Scientist: A helix that sets tyrosines and a leucine right beside a lysine and an aspartate asks a binder to cover greasy surface without stranding charges away from water. How does a nanobody manage that on this NlpC/P60 domain-containing protein from Flavobacteriales?

The target sequence is: MRLSIVITLLLSSYFSFSMMTPDSCISVNKADTFCESGLDLDSCSYLPLYKSSYDWLGVPYHYAGTSKKGVDCSGFVKAVFKEVYNIQLKGSASHIYSNCTPIDQEDLQEGDLVFFKINKSRISHIGIYLQNGFFVHASVSRGVMVNNLSEKYYKKYYYSGGRLANND

The starting nanobody is: EVQLVESGGGLVQPGGSLRLSCAASGFNFPFYAMAWFRQAPGKEREFVAESNLLGKTKYGASVVGRFTMSRDDSKNTVYLQMNSLRAEDTAVYYCAARNPFINPDEYQYWGQGTLVTVSS

The predicted pose of the binder on its target:
């Protein structure tokens, strides 16, 4: 069971075409330390993002929260962007989106933002894209966790990706 | 190809000390939680210690205070310093790695093990 899950994820990551990026992920006929056709947790991942995200895992959801005692969806993203990229994001999920370049789901790169319209009328949820469909976010029901965009719930409410125009 | 290669096992007298090493390759070591497990003959595999990717460690109750785990991300290596060894510490010791973001309670990679024998 565990091995099958790992094989499926690895095969998916090696055969994906849409996630190639101009980032520092360069391949010279190799798949061991560089990404050829997509993002891989082991080879193209920006370590500070994953360390920060790991440190936040399990922090409970709290409306308008901004700390390790409780955090909401935009508060979590703001905290990680400050810690990892030294970027101060402001406002709600919808305000942050208004400052992004929209990114199609197939073009998402690590560090892009993902936005959801859970109540259909407005952007009401936000997360940070990692790779291979995985994103980290503060879930209302479970706190800070990792989910995948292919999950029925997130696929249903997915609105757009977003990329900030500046820095790095 | 992922490899975890344990070394440093051997025969040691009760009360003695031993230091195990596990050299890792084939994956981006700093992103993984690394752990030591052990299995005595006829027993189930027992958790010994884990170092998460932040460098924080936790220990199994049977070894806390006697064993110290450390990691060196620059060498892709983890260590287990075992002090005050007892006969019940006799086991094959395994190095393991898990990706805390995908399957937080499952270890995906395992070494072949190194035998530690505590005997007078």
């Amino acid at each position: 069971m565990r091995l099958s899950i790992v094989i499926t994820l690895l095969l998916s990551s090696y055969f994906s075409f849409s996630m190639m990026t101009p980032d520092s992920c360069i391949s010279v006929n190799k798949a061991d330390t560089f990404c050829e056709s997509g993002l891989d947790l082991d080879s193209c991942s920006y370590l500070p993002l994953y360390k920060s995200s790991y440190d936040w895992l399990g922090v409970p959801y709290h409306y308008a929260g901004t700390s390790k005692k409780g955090v909401d969806c935009s508060g979590f993203v703001k905290a990680v962007f400050k810690e990892v990229y030294n970027i101060q994001l402001k406002g709600s999920a919808s305000h942050i989106y208004s400052n992004c370049t929209p990114i199609d789901q197939e073009d998402l790169q690590e560090g892009d933002l993902v936005f959801f319209k859970i109540n259909k009328s407005r952007i009401s949820h936000i997360g940070i894209y990692l790779q291979n469909g995985f994103f980290v976010h503060a879930s209302v029901s479970r706190g800070v966790m990792v989910n995948n965009l292919s999950e029925k719930y997130y696929k249903k409410y997915y609105y757009s990706g977003g990329r900030l125009a500046n820095n790095d | 190809e992922v490899q975890l290669v344990e070394s440093g096992g051997g025969l040691v007298q009760p009360g003695g000390s031993l230091r195990l090493s596990c050299a890792a390759s084939g994956f981006n070591f700093p992103f993984y939680a690394m752990a030591w497990f052990r299995q005595a003959p006829g027993k189930e595999r027992e958790f010994v210690a884990e170092s998460n990717l932040l460098g924080k460690t936790k220990y199994g109750a049977s070894v806390v205070g006697r064993f110290t785990m450390s990691r060196d991300d620059s060498k892709n290596t983890v260590y287990l310093q075992m002090n005050s060894l007892r006969a019940e510490d006799t086991a094959v010791y395994y190095c393991a790695a898990r990706n805390p973001f995908i399957n937080p309670d499952e270890y995906q990679y395992w070494g072949q093990g190194t035998l530690v024998t505590v005997s007078s």

Colleague: The structures and outcomes here all come from a prediction model rather than measurement, so real binding may differ. Numbering runs sequentially along each chain, with no antibody scheme. At the start, the binder's CDR2 residues N52, L53 and L54 and its CDR3 residues P100 and F101 gather around Y54 on the target's helix. In CDR1, P30 and F31 touch the target's L47, while N28 reaches a neighbouring loop.

Scientist: What does L54V do in CDR2?

Colleague: The prediction is essentially unchanged, so the starting design remains the running best. Leucine rests against the target's K51, Y54 and D55, and the shorter valine no longer reaches D55. The binder also shifts, bringing its F101 against the target's L41 and its N99 into a hydrogen bond with the backbone of L39. These changes may offset each other.

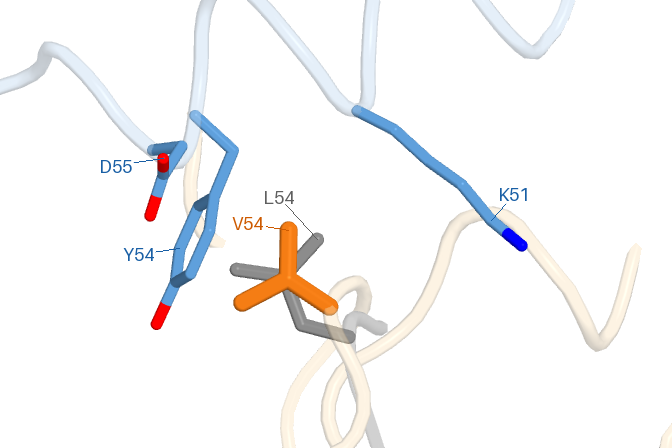
L54V beside target K51, Y54 and D55, with the old side chain gray, the new one orange and the target's residues blue. In every panel, a dashed line is a polar contact in that particular model; the text counts only contacts that most of the models share.

Scientist: And N28R, in CDR1?

Colleague: The modelled interface improves, and this variant becomes the running best. Asparagine touches the target's D42 and hydrogen-bonds to its backbone. Arginine stays against D42, bonds to it through its own backbone, and adds a hydrogen bond to the backbone of C44. As the pose adjusts, the binder's N99 also bonds to the target's L39 backbone. A longer side chain may engage this loop more readily.

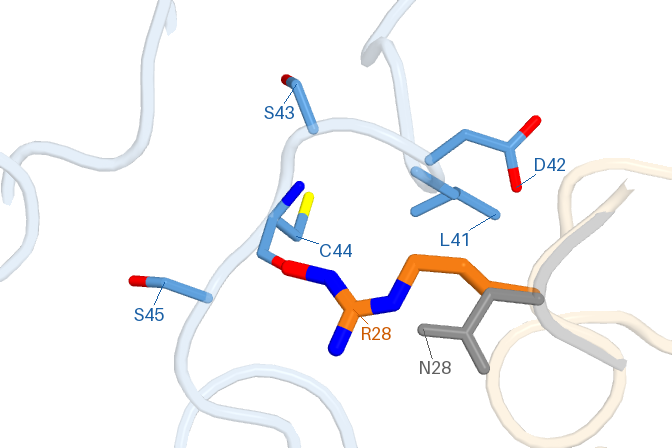
N28R near target D42, S43 and C44, with the old binder laid onto the new pose.

Scientist: What about an aromatic ring in CDR2, with L54F?

Colleague: That variant is a far poorer predicted binder. Leucine lies against the target's K51, Y54 and D55, but with phenylalanine the model cannot settle on a placement for the nanobody. Since valine is tolerated, the rigid ring is probably too bulky for this spot.

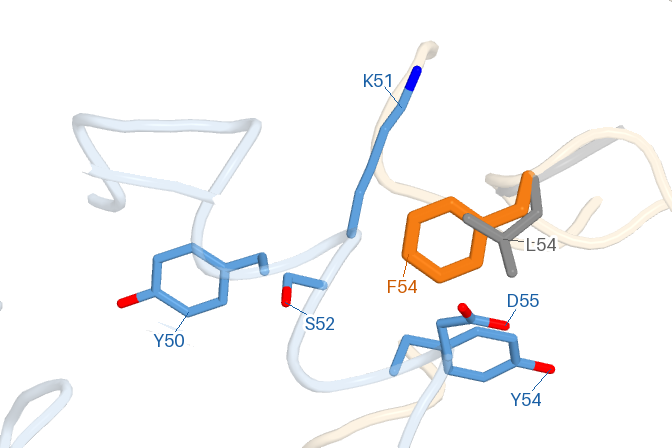
L54F overlaid on the earlier pose, near target K51, Y54 and D55.

Scientist: How does L53Y fare next door?

Colleague: It comes out far behind in the prediction. The binder's L53 packs against the target's K51 and Y54, where it can cover the lysine's hydrocarbon stem and the tyrosine ring. The variant has no dependable pose, perhaps because a broad, flat side chain cannot fit the same space.

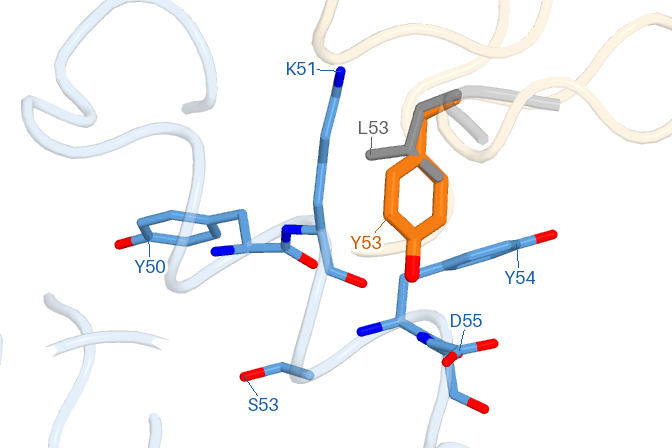
L53Y overlaid on the earlier pose, near target Y50, K51 and Y54.

Scientist: What happens with P104W in CDR3?

Colleague: The modelled interface holds about level, and the edit is not kept. Neither proline nor tryptophan makes lasting contact with the target, although the pose moves. A large hydrophobic side chain seems to offer little where it has nothing to cover.

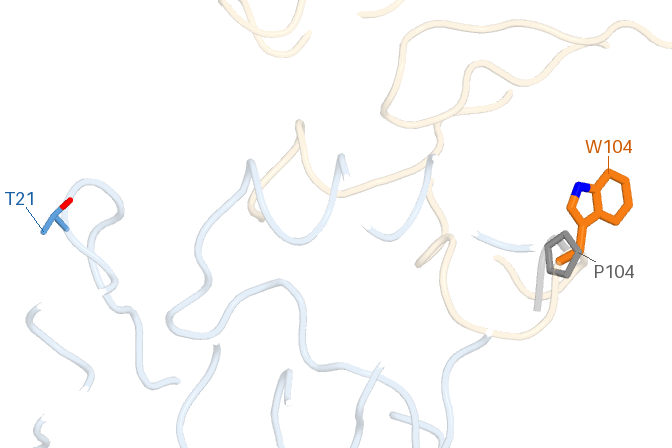
P104W shown with target T21.

Scientist: And N52V, back in CDR2?

Colleague: The modelled interface deteriorates sharply. Asparagine sits against the target's Y54, and with valine no reliable complex emerges. Valine is similar in size, but it branches close to the backbone and cannot hydrogen-bond through its side chain. Either difference could matter.

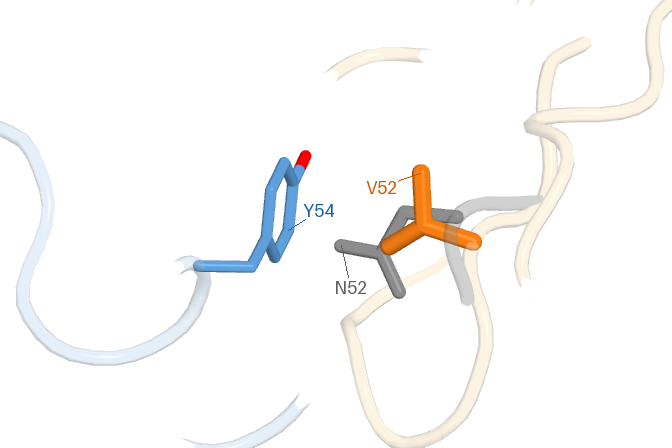
N52V overlaid on the earlier pose, beside target Y54.

Scientist: What comes of P100M and D105N together in CDR3?

Colleague: The pair falls far behind in the prediction, leaving the binder's placement uncertain. P100 rests on the target's Y54, while D105 has no consistent target contact. Losing proline could loosen the loop and its fit against the tyrosine, but removing the aspartate's charge could also disturb the loop. The blame cannot be assigned to either alone.

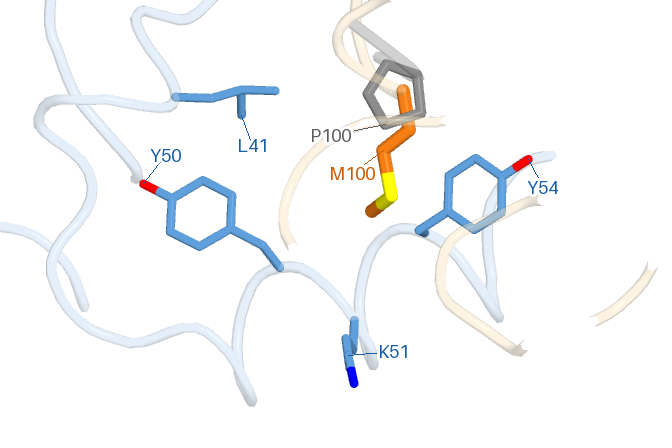
P100M, from the variant also carrying D105N, overlaid on the earlier pose near target Y50 and Y54.

Scientist: F101Y adds only a hydroxyl. How does that go?

Colleague: It makes a much poorer predicted binder. The binder's F101 nestles among the target's L39, L41, Y50, S53, Y54 and L57, a largely hydrophobic patch. With tyrosine, the model finds no convincing pose. The hydroxyl may lack room, or it may have to shed water without finding a hydrogen-bond partner.

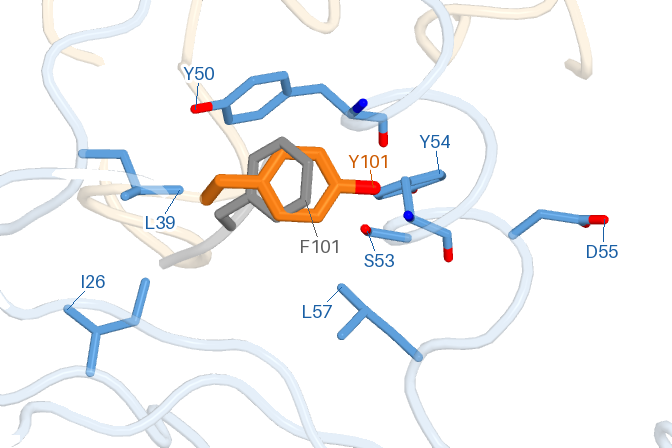
F101Y overlaid on the earlier pose, among target L39, Y50, S53, Y54 and L57.

Scientist: What about F27N in CDR1 combined with I102M in CDR3?

Colleague: The modelled interface deteriorates, so both are dropped. F27 only grazes the target's D42, and asparagine touches S43 instead. I102 brushes the target's S37 and G38, whereas methionine finds no stable contact. In the shifted pose, the binder's R28 loses its backbone bond to D42, and its Y32 and N99 leave the target's L41. That weaker hold on the loop may explain the result, though either edit could cause it.

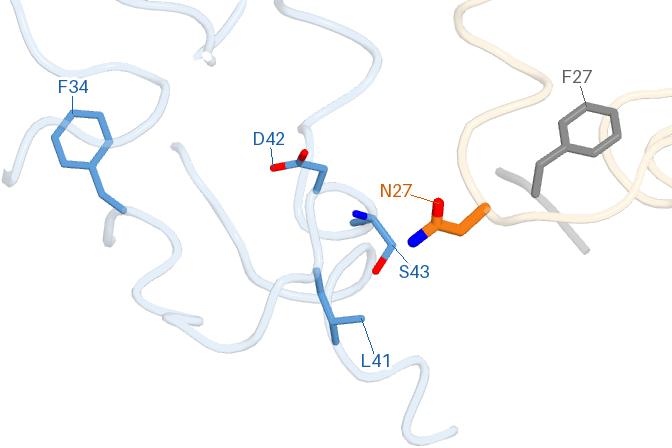
F27N, from the variant also carrying I102M, near target L41, D42 and S43.

Scientist: And L54I with I102V?

Colleague: They come out roughly even in the prediction, and neither is carried forward. The pose shifts, but isoleucine at binder position 54 still meets the target's K51, Y54 and D55, while valine at 102 gives up only faint contact with S37 and G38. Such conservative edits seem to leave the chemistry much as it is.

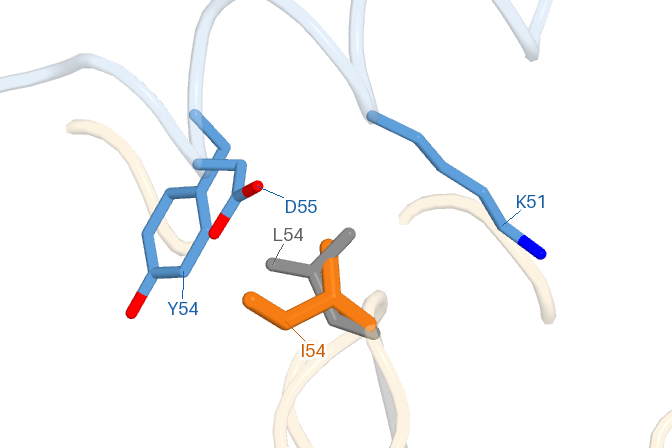
L54I, from the variant also carrying I102V, near target K51, Y54 and D55, with the old binder laid onto the new pose.

Scientist: How does L53F compare with the running best?

Colleague: It is a far poorer predicted binder. Leucine's fit against the target's K51 and Y54 gives way to a complex the model cannot place with confidence. Tyrosine does the same, so the likely trouble is the ring's size or shape rather than the hydroxyl.

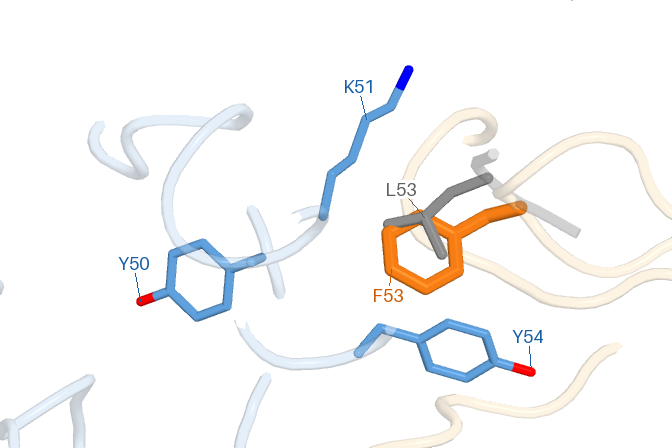
L53F near target Y50, K51 and Y54.

Scientist: What does N52L do?

Colleague: The modelled interface deteriorates severely. Asparagine's contact with the target's Y54 is again replaced by no trustworthy pose. Leucine branches at the same point as asparagine, so valine's early branching cannot explain both results. This position appears to need a polar group.

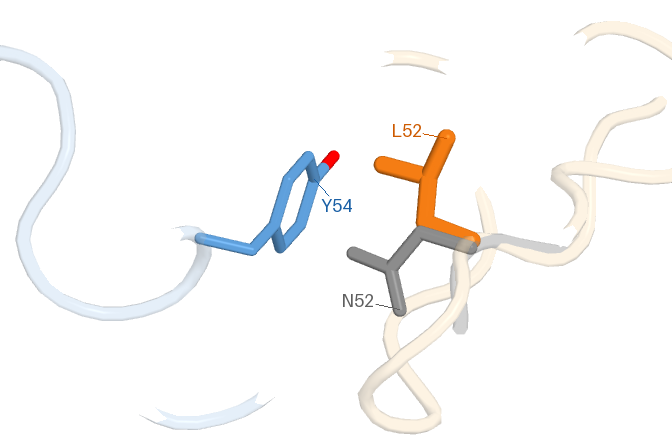
N52L overlaid on the earlier pose, beside target Y54.

Scientist: What about A33V in CDR1 together with N52D?

Colleague: This variant comes out far ahead in the prediction and becomes the running best, keeping R28. Alanine has no regular target contact, but valine reaches the target's Y54. Aspartate keeps asparagine's packing on that tyrosine and adds a hydrogen bond to it. The pose also shifts, bringing the binder's F101 against the target's V146 and its I102 against F134, both on strands. Fuller enclosure of Y54 and added hydrophobic contact plausibly explain the gain, but neither edit can claim it alone.

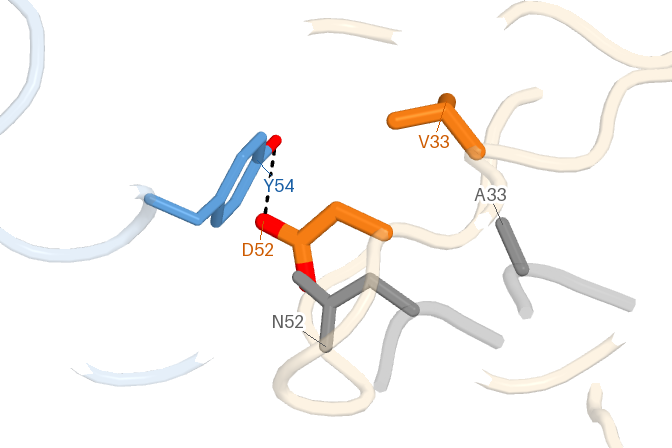
A33V and N52D around target Y54.

Scientist: How does R28Y fare on that background?

Colleague: The modelled interface is about as good as before, so arginine stays. In the current pose, R28 lies against the target's L41, while tyrosine touches D42 and S43. Trading one loop contact for another suggests that this position does not depend on a positive charge.

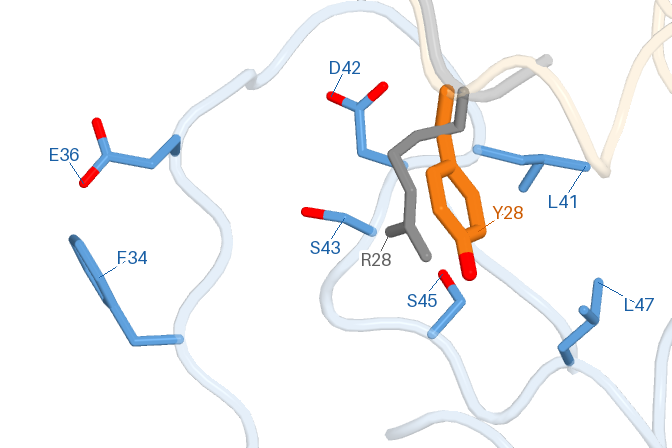
R28Y near target L41, D42 and S43.

Scientist: And L54N in CDR2?

Colleague: It is a better predicted binder and takes over as the running best. Leucine only packs against the target's K51, Y54 and D55. Asparagine leaves Y54 but keeps touching K51, and it hydrogen-bonds to the K51 backbone and to D55. A compact amide seems to suit this polar part of the helix better than hydrocarbon does.

The accompanying shift brings the binder's L53 against the target's Y50, but it has costs. The binder's F101 leaves the target's L57, and its D52 loses the hydrogen bond to Y54 and approaches the like-charged D55. That hydrogen bond therefore appears dispensable.

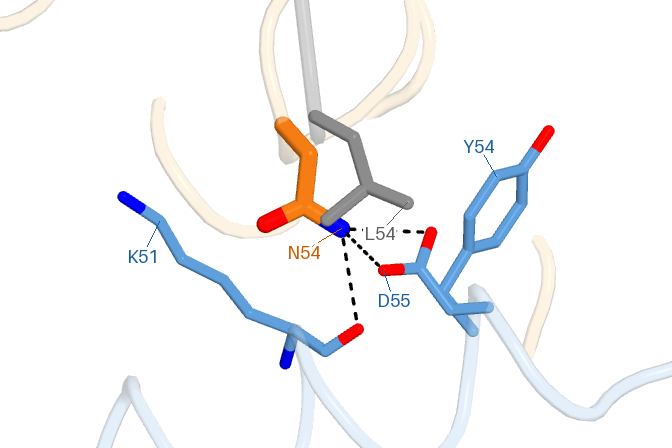
L54N beside target K51, Y54 and D55.

Scientist: What happens with I102R in CDR3?

Colleague: The variant falls behind in the prediction and is set aside. Isoleucine packs against the target's F134, whereas arginine lies along G38 and L39 in the loop. The pose moves, and the binder's R28 loses a hydrogen bond to the target's S43 backbone. Giving up hydrophobic contact with F134 is a plausible cause. The earlier tolerance of valine comes from a pose without that contact.

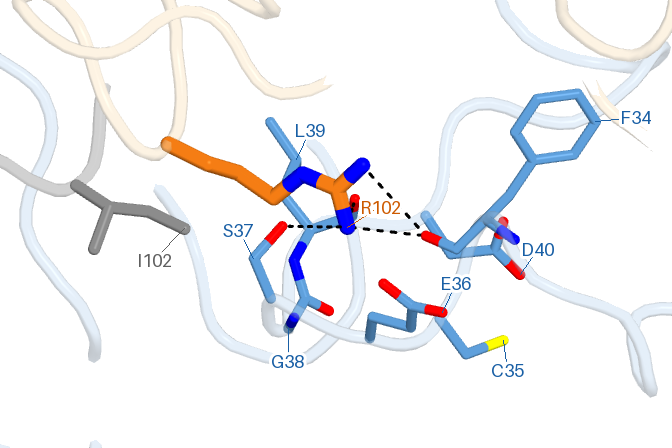
I102R near target G38, L39 and D40.

Scientist: What about a smaller side chain, with L53S?

Colleague: The modelled interface deteriorates drastically. Leucine now spans the target's Y50, K51 and Y54, and with serine the model loses any firm placement. Serine probably covers too little of that surface. Taken with the aromatic variants, this suggests a need for a medium-sized aliphatic side chain.

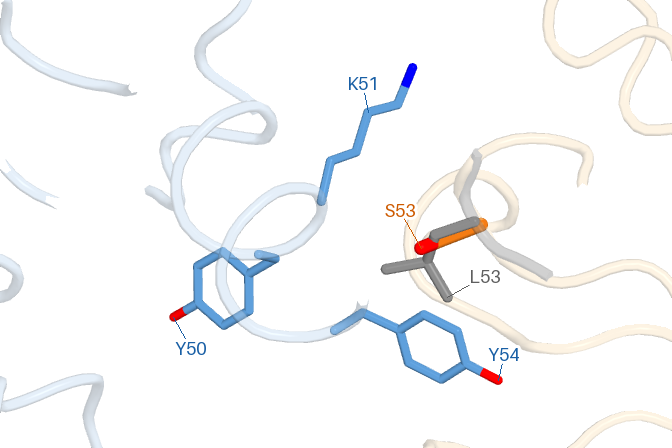
L53S overlaid on the earlier pose, near target Y50, K51 and Y54.

Scientist: And R28L in CDR1?

Colleague: The prediction scarcely changes, so arginine is retained. Here R28 touches the target's F34 and hydrogen-bonds to S45 and to the backbones of E36 and S43. Leucine makes none of those bonds but packs on F34 and E36, while the binder's F31 gains contact with the target's Y46. Packing may compensate for bonds that water could otherwise supply. With tyrosine also tolerated, the earlier gain over asparagine may reflect size more than charge, although the backgrounds differ.

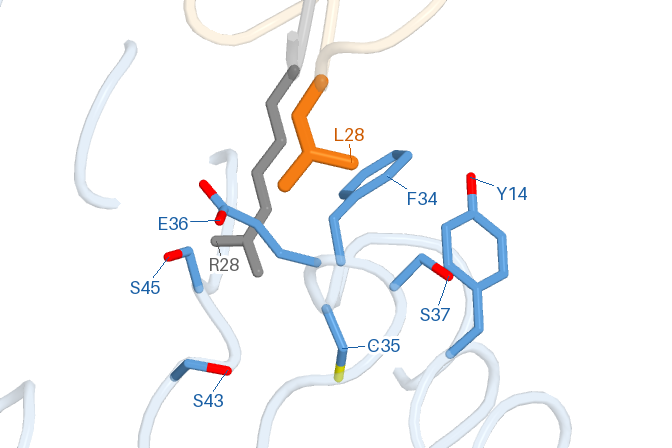
R28L near target F34, E36, S43 and S45.

Scientist: Which design is best overall?

Colleague: The one carrying N28R, A33V, N52D and L54N. It is a far better predicted binder than the start, and the model is confident of its interface.

Its sequence is: EVQLVESGGGLVQPGGSLRLSCAASGFRFPFYVMAWFRQAPGKEREFVAESDLNGKTKYGASVVGRFTMSRDDSKNTVYLQMNSLRAEDTAVYYCAARNPFINPDEYQYWGQGTLVTVSS

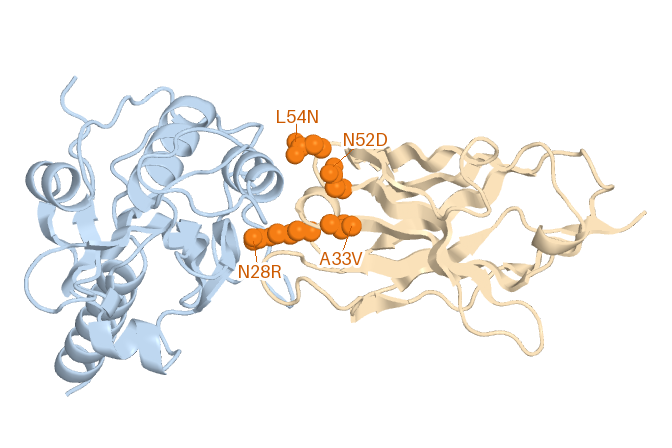
The whole final complex, with the target pale blue, the binder pale orange and the side chains that differ from the start as orange spheres.

Scientist: So what does this target want from a binder?

Colleague: The predictions favor enclosing the target's Y54 with the binder's V33, D52, L53, P100 and F101, while P30 and F31 cover the target's F34 and L47. They favor leucine at binder position 53, a small polar residue at 52, and phenylalanine at 101, reaching toward the target's L130 and V146. Isoleucine at 102 suits the target's F134. Near the target's K51 and D55, they favor hydrogen bonding from the binder's N54, with its K56 forming a salt bridge to D55.

Binder position 28 accepts varied larger side chains, and extra bulk at 104 brings no predicted gain. The predictions argue against aromatic rings at 53 or 54, serine at 53, hydrophobic replacements at 52, an added hydroxyl at 101 and arginine at 102.